# Redesigning a minibinder for an AMP-binding enzyme domain

The target is an AMP-binding enzyme C-terminal domain-containing protein from a Desulfobacteraceae bacterium.

Target sequence: MKITGRLKDVIVRDGAEIYPTELEEVLYKLPEISEVQVFGFPHPERGQEIAAWIKVKEGAKLSLERVAEFAGEEMDKEIEPRYFKFVSEFPMTRSGKVQKFKLAEMAQKEYLEG

Starting minibinder: HPPPPERREIEEDVRNLRDLARIVRRVARELGLEFESDVDDDTLFNGAVRAGNKYIIVGVDEEGNFPVYIYDIREKRNVIIVTIRRRRQ

The predicted pose of the binder on its target:
């Protein structure tokens, strides 16, 4: 099983509770994905905003358009990630804790801090 | 436009995430916020933590300080932001 998310983790967006592991499980239905991290990052109006950063299997082909289309088909609008990105690797710690906190910092800079 | 959040700043020695977690928990207690369940440090930093009708969200700002957002579920906005500033060494 490739899903390594924490079942306890919660994202809040526009007052809704969103569980990243549930979104990761949906995205893992795409066979081209080797690893996905769904995470929230602080947003000035929504509480948090949601990103899904994806590592594609070596040799596989997958477009972000296809990922966004699949997410739209399989997820309710209220829980759908706003941003999708392919990454070659994730910033890793052996504990995994700093990983999502660091991802959130990076996403805030990329998507909100111009 | 909703009203802006109340902003507060505190200055702390933050040498690692364990220090940060301890300070965040103290901030929550001082604000009268009680977590709905036991919250370990991973949960505190990987997402939002519910306390009644509020969520606690810990971030990192451009200066490397740690804003603690208190998000009100009913009002759908941050009502308080407590920024933990790292004390200069």
């Amino acid at each position: 099983m490739k899903i390594t998310g924490r079942l306890k983790d919660v994202i809040v967006r526009d007052g809704a509770e969103i569980y990243p592991t549930e979104l990761e499980e949906v995205l893992y239905k795409l066979p081209e994905i080797s690893e996905v991290q769904v995470f929230g990052f602080p947003h000035p109006e929504r509480g948090q905003e949601i990103a899904a950063w994806i590592k594609v299997k070596e040799g596989a082909k997958l477009s972000l358009e296809r990922v966004a289309e699949f997410a739209g088909e399989e997820m309710d609008k209220e829980i759908e990630p706003r941003y999708f990105k392919f990454v070659s690797e994730f910033p890793m710690t052996r504990s995994g804790k700093v990983q999502k906190f660091k991802l959130a910092e990076m996403a805030q800079k990329e998507y909100l801090e111009g | 436009h909703p009203p802006p959040p109340e902003r507060r700043e505190i200055e702390e020695d933050v040498r690692n995430l364990r220090d940060l977690a301890r300070i965040v928990r103290r901030v929550a207690r001082e604000l009268g916020l009680e977590f709905e369940s036991d919250v370990d440090d991973d949960t505190l930093f990987n997402g939002a933590v519910r306390a009644g009708n509020k969520y606690i969200i810990v971030g990192v700002d451009e200066e490397g300080n740690f804003p603690v957002y208190i998000y009100d579920i009913r009002e759908k906005r941050n009502v308080i932001i407590v920024t933990i500033r790292r004390r200069r060494q």

All structures and outcomes here are computed by a structure prediction model, and real binding may differ.

1. The replacement I57S brings a large predicted loss. On the binder's third strand, I57 rests against target G47 and Q48, but with serine there the model cannot place the binder reliably. A small, polar side chain probably leaves too much of this patch uncovered.

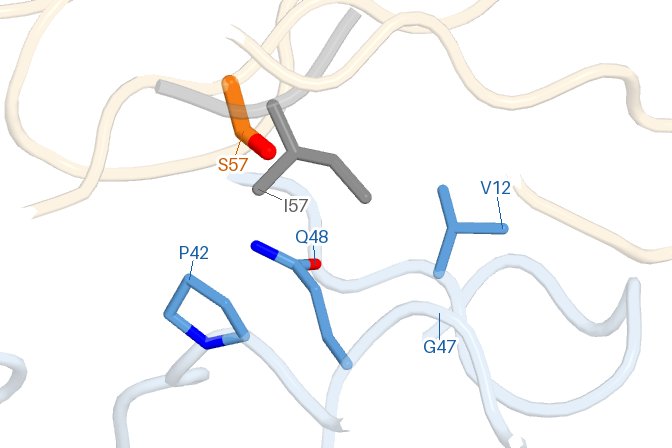
I57S near target V12, P42, G47 and Q48, with the old side chain in gray, the new one in orange and target residues in blue. Only one of the repeated predictions is pictured each time, with dashes for its possible hydrogen bonds; the description keeps to bonds found in a majority of the models.

2. Y55R with K76R is predicted to weaken binding greatly. Binder Y55, also on the third strand, lies against target V10, V12 and E17 and hydrogen-bonds to E17, while K76 on the fifth strand meets target D14. The mutant has no dependable docking position. Arginine could pair with either acidic residue but is a poor substitute for a ring against valines, though the two replacements cannot be judged separately.

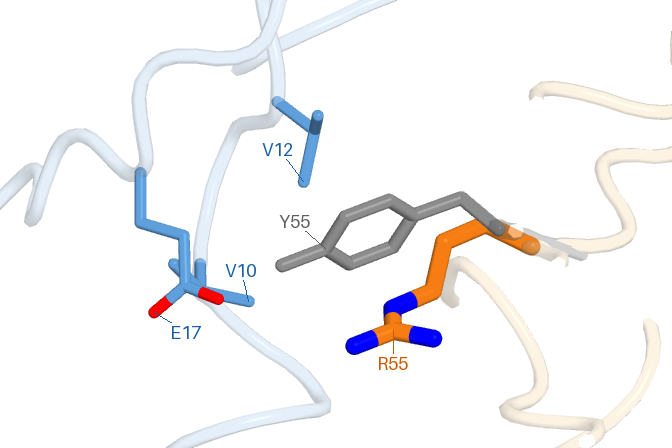
Y55R beside target V10, V12 and E17.

3. D40A ranks better and becomes the best design so far. The loop aspartate forms a salt bridge with target R6, whereas alanine makes no lasting contact, and binder N46 also loses touch with target K100. These losses do not explain the predicted gain, but they suggest that the salt bridge is dispensable.

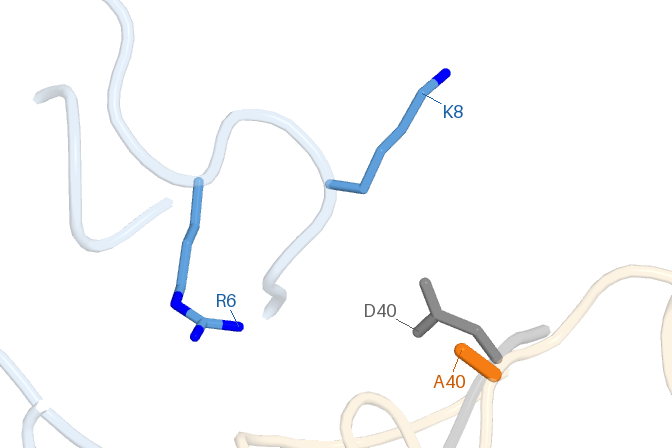
D40A with target R6 and K8.

4. Predicted binding is sharply reduced by Y55L with G59R, and the binder's placement becomes uncertain. Leucine cannot make the hydrogen bond from Y55 to target E17. In a binder loop, G59 only grazes target P42 and F101, and a long, charged arginine may not fit there. Either replacement could be responsible.

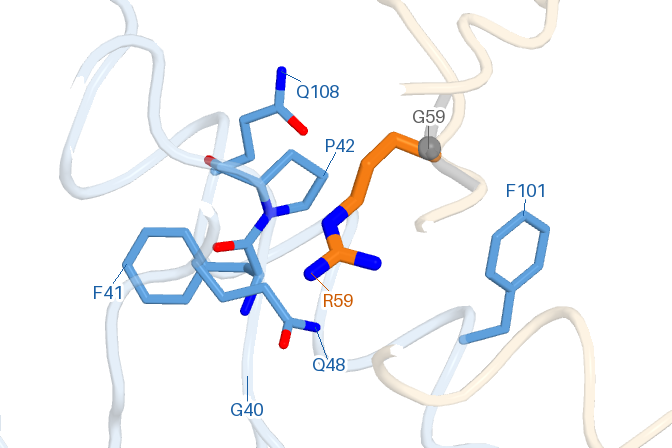
G59R overlaid on the earlier design's pose, with target P42, Q48, F101 and Q108 among the residues shown.

5. The mutant carrying I57T and V60L underperforms badly in silico, with no convincing bound arrangement. Threonine keeps the branching of I57 but offers target G47 and Q48 a smaller, more polar surface. Leucine adds bulk where the loop residue V60 meets target F101 and E105. The result echoes I57S, although V60L may contribute.

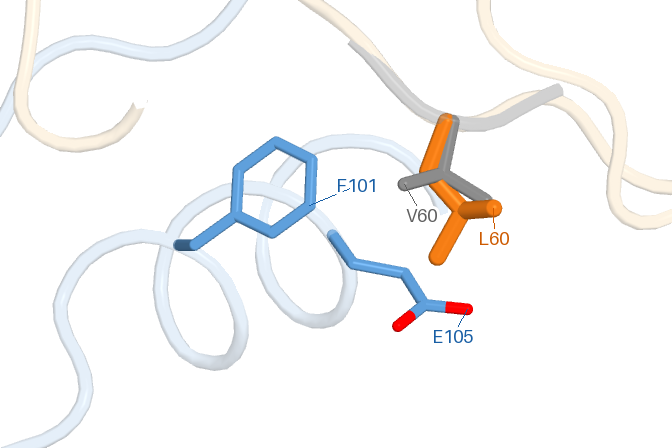
V60L overlaid on the earlier design's pose, next to target F101 and E105.

6. L20V with R50K gives a predicted gain, and both join D40A in the best design so far. L20, in the binder's first helix, touches target F101, while R50 on the second strand by now only brushes target E17. Neither shorter side chain keeps a consistent contact. The old contacts therefore look expendable, but the cause of the gain is unclear, as is each replacement's share.

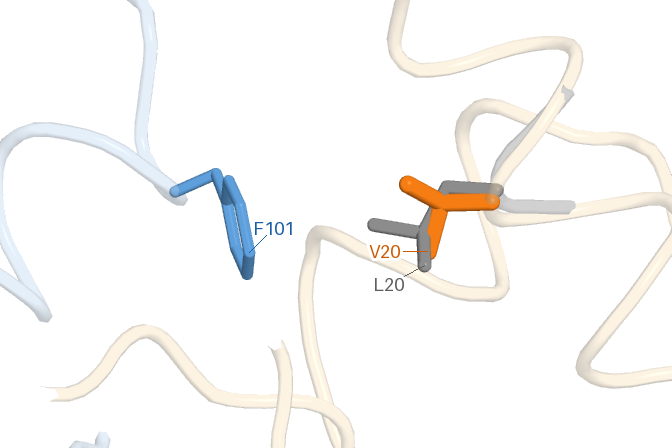
L20V and target F101.

7. A48V ranks far worse. The binder's loop residue A48 sits against target V12 and forms a backbone-to-backbone hydrogen bond with target V10. Valine touches target L7 and V12, but that bond is gone and the binder moves. Fresh contacts, including a hydrogen bond from binder Y69 to target Q108, come with the loss of others, such as binder L17 against target F101. The larger side chain probably keeps the backbones from pairing.

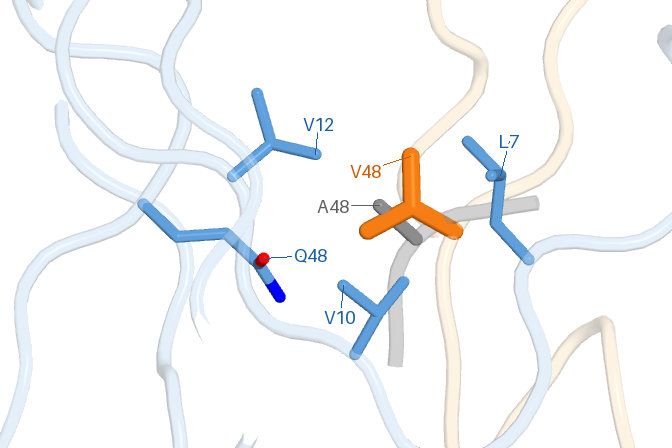
A48V among target L7, V10, V12 and Q48.

8. D38V is predicted to weaken binding. Neither the aspartate nor the valine holds a contact with the target from this binder loop, so the interface offers no explanation. An exposed loop may simply suit a polar residue better than a branched, hydrophobic one.

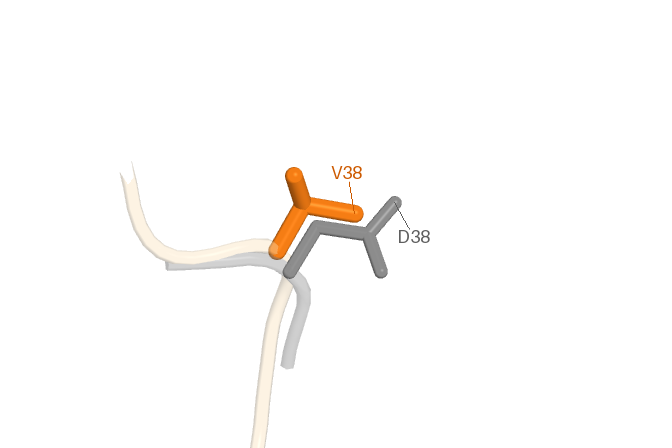
D38V, with no target residue close enough to be drawn.

9. With A48L, predicted binding is much reduced. Leucine reaches target V10, I11 and V12, and binder I57 picks up target P42, but the binder again changes position and loses the backbone hydrogen bond to target V10. As with valine, extra hydrophobic contact appears to be a poor trade for a close backbone fit.

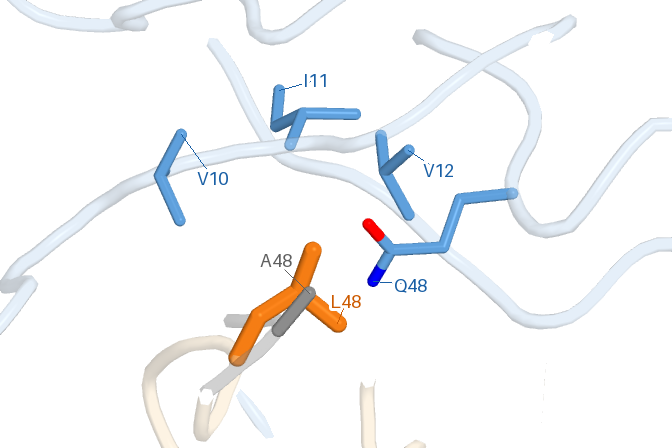
A48L among target V10, I11, V12 and Q48.

10. Y71F underperforms the best design so far in silico. On the binder's fourth strand, Y71 lies against target V12, R46 and G47 and hydrogen-bonds to the backbone of target G15 and R46. Phenylalanine preserves the ring contacts but loses the hydrogen bonds, and binder K76 slips away from target G15. Since only a hydroxyl is removed, that group likely helps anchor the binder to these target loops.

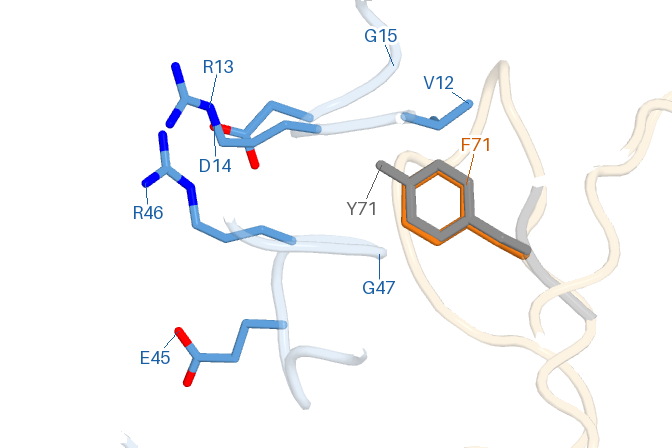
Y71F with target V12, G15, R46, G47 and neighboring residues.

11. The binder replacement G47A leaves predicted binding essentially unchanged and is not kept. This loop glycine lightly skims target V10 and Q48. Alanine instead contacts target D9, and binder N46 gains a hydrogen bond to the backbone of target F101. There seems to be room for a methyl group, but the new contacts bring no net benefit.

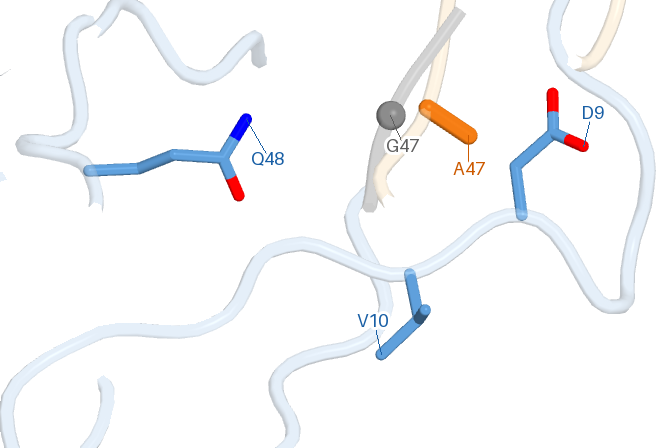
Binder G47A near target D9, V10 and Q48.

12. Combining binder G47A with E62M produces a large predicted loss. The alanine makes the same contact as before, while methionine swaps the contact between loop residue E62 and target E113 for one with target K109. Because G47A alone is neutral, suspicion falls on E62M, at least in this pairing. Removing a negative charge beside another would normally be expected to help, so the contacts leave this result unexplained.

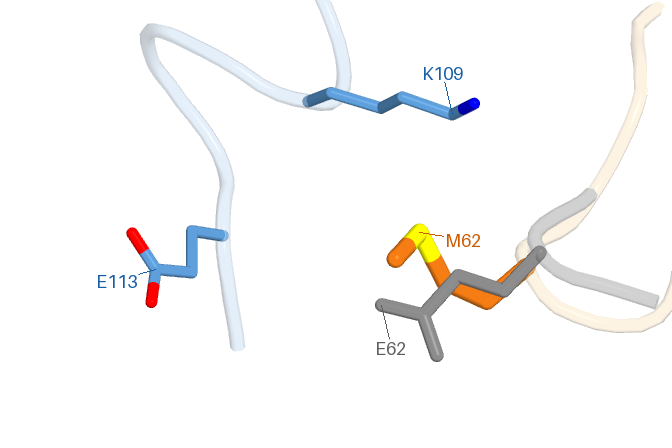
E62M beside target K109 and E113.

13. I57N with Y71I ranks far worse, and the model settles on no clear binding mode. Asparagine puts a polar amide where I57 now covers target V12, G47 and Q48. Isoleucine at binder position 71 lacks both the ring and the hydroxyl that bonds to the target backbone. Both positions have proved sensitive on their own, so each may contribute.

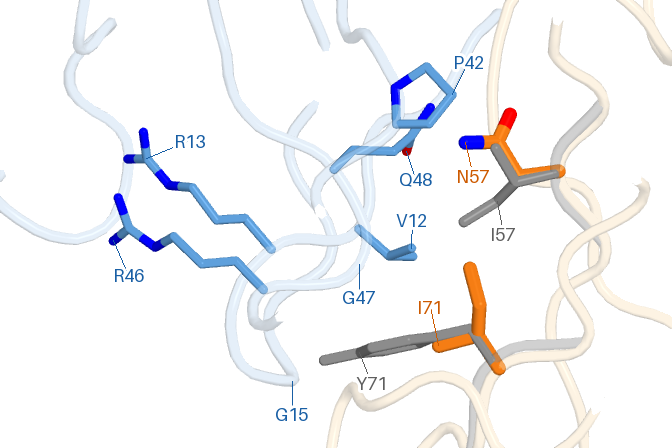
Y71I and I57N overlaid on the earlier design's pose, with target V12, G15, P42, R46, G47 and Q48 among the residues shown.

14. A large predicted loss follows L17W with Y71L, and no trustworthy complex emerges. Tryptophan is much bulkier than the first-helix leucine that meets target F101, and it may crowd the binder residues around that ring. Y71L again removes the hydrogen bonds to target G15 and R46, so the loss cannot be pinned on the tryptophan.

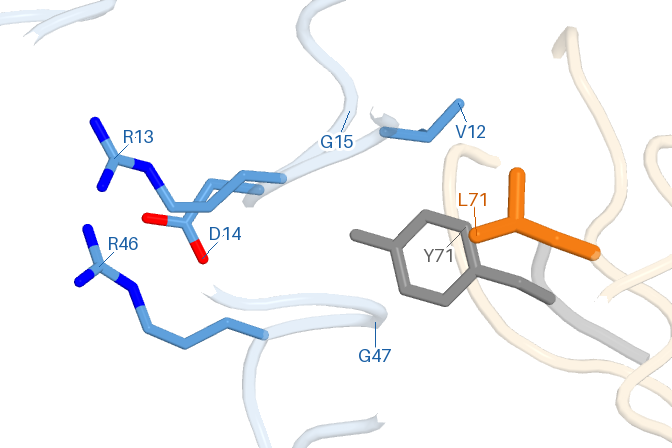
Y71L near target V12, G15, R46, G47 and adjacent residues.

15. Y55K is predicted to weaken binding severely, leaving the binder without a well-defined position. Lysine could in principle form a salt bridge with target E17, but its thin, flexible chain cannot cover target V12 as a ring does. Together with the arginine and leucine mutants, this single replacement suggests that tyrosine suits the site by providing a broad surface and a hydrogen bond at once.

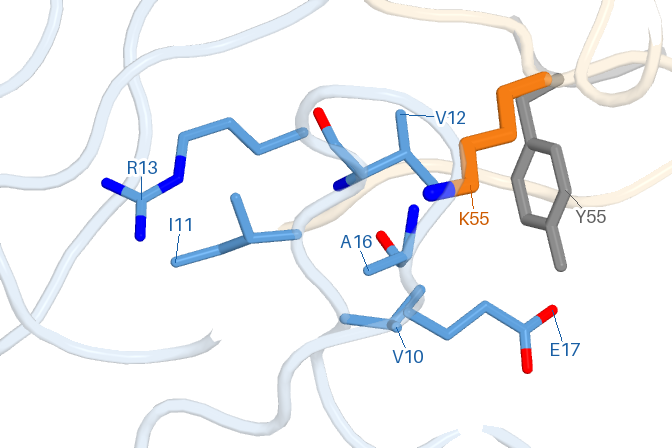
Y55K overlaid on the earlier design's pose, near target V10, V12, E17 and their neighbors.

16. G59T with F66L underperforms heavily in silico, and the docking is again unreliable. Threonine adds a branched side chain close to target P42 and F101, while leucine replaces the fourth-strand ring that leans on target F101. Crowding, lost loop flexibility or lost aromatic contact could each account for the result.

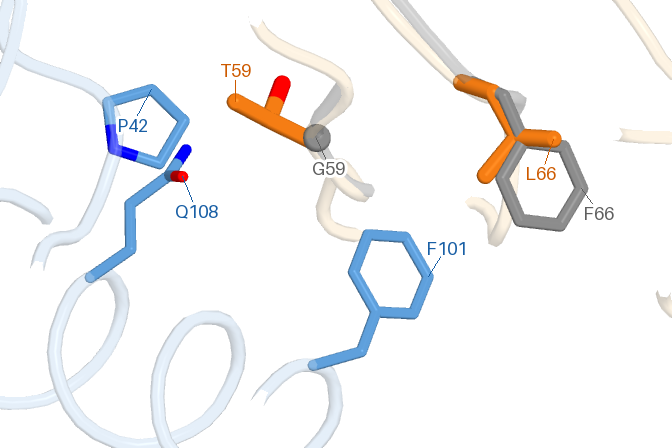
G59T and F66L overlaid on the earlier design's pose, with target P42, F101 and Q108.

17. Predicted binding falls steeply for A48Y with F66W, and the model finds no firm fit. Tyrosine is larger still than the valine and leucine that disrupt the backbone pairing with target V10, so it could be enough to explain the loss. The effect of a bigger ring at binder position 66, against target F101, remains unknown.

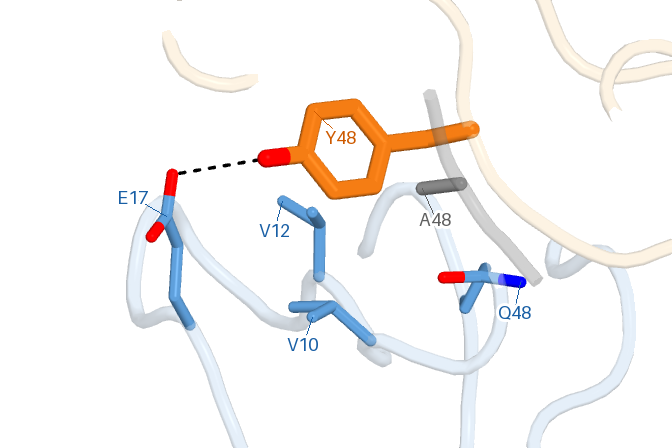
A48Y among target V10, V12, E17 and Q48.

The best design overall is mutant 6, which carries D40A, L20V and R50K. It ranks better than the starting design, and its interface is predicted with confidence.

Final minibinder: HPPPPERREIEEDVRNLRDVARIVRRVARELGLEFESDVADDTLFNGAVKAGNKYIIVGVDEEGNFPVYIYDIREKRNVIIVTIRRRRQ

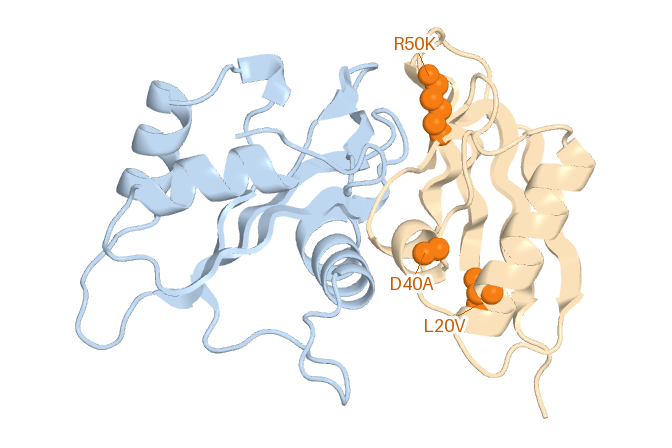
The final complex, with the target in pale blue, the binder in pale orange and the side chains that differ from the start as orange spheres.

The predictions favor a close fit around target V12. They call for a small residue at binder position 48, where alanine allows backbone pairing with target V10, and a hydrophobic isoleucine at 57 against target V12, G47 and Q48. They also favor tyrosine at both 55 and 71, the first bonding to target E17 and the second to the backbone of target G15 and R46. Bulk at 48, small polar residues at 57 and the loss of either tyrosine are best avoided.

A second patch surrounds target F101 with the binder's hydrophobic L17, F45, V58, V60 and F66, with G59 close by. Mutants altering 17, 59, 60 or 66 all rank far worse, but each carries another replacement, so the case for keeping these residues is less direct. Away from this patch, the predictions prefer binder D38 to valine and, more tentatively, E62 to methionine. They do not require the salt bridges to target R6 and E17, and they favor preserving the central fit over adding contacts that displace it.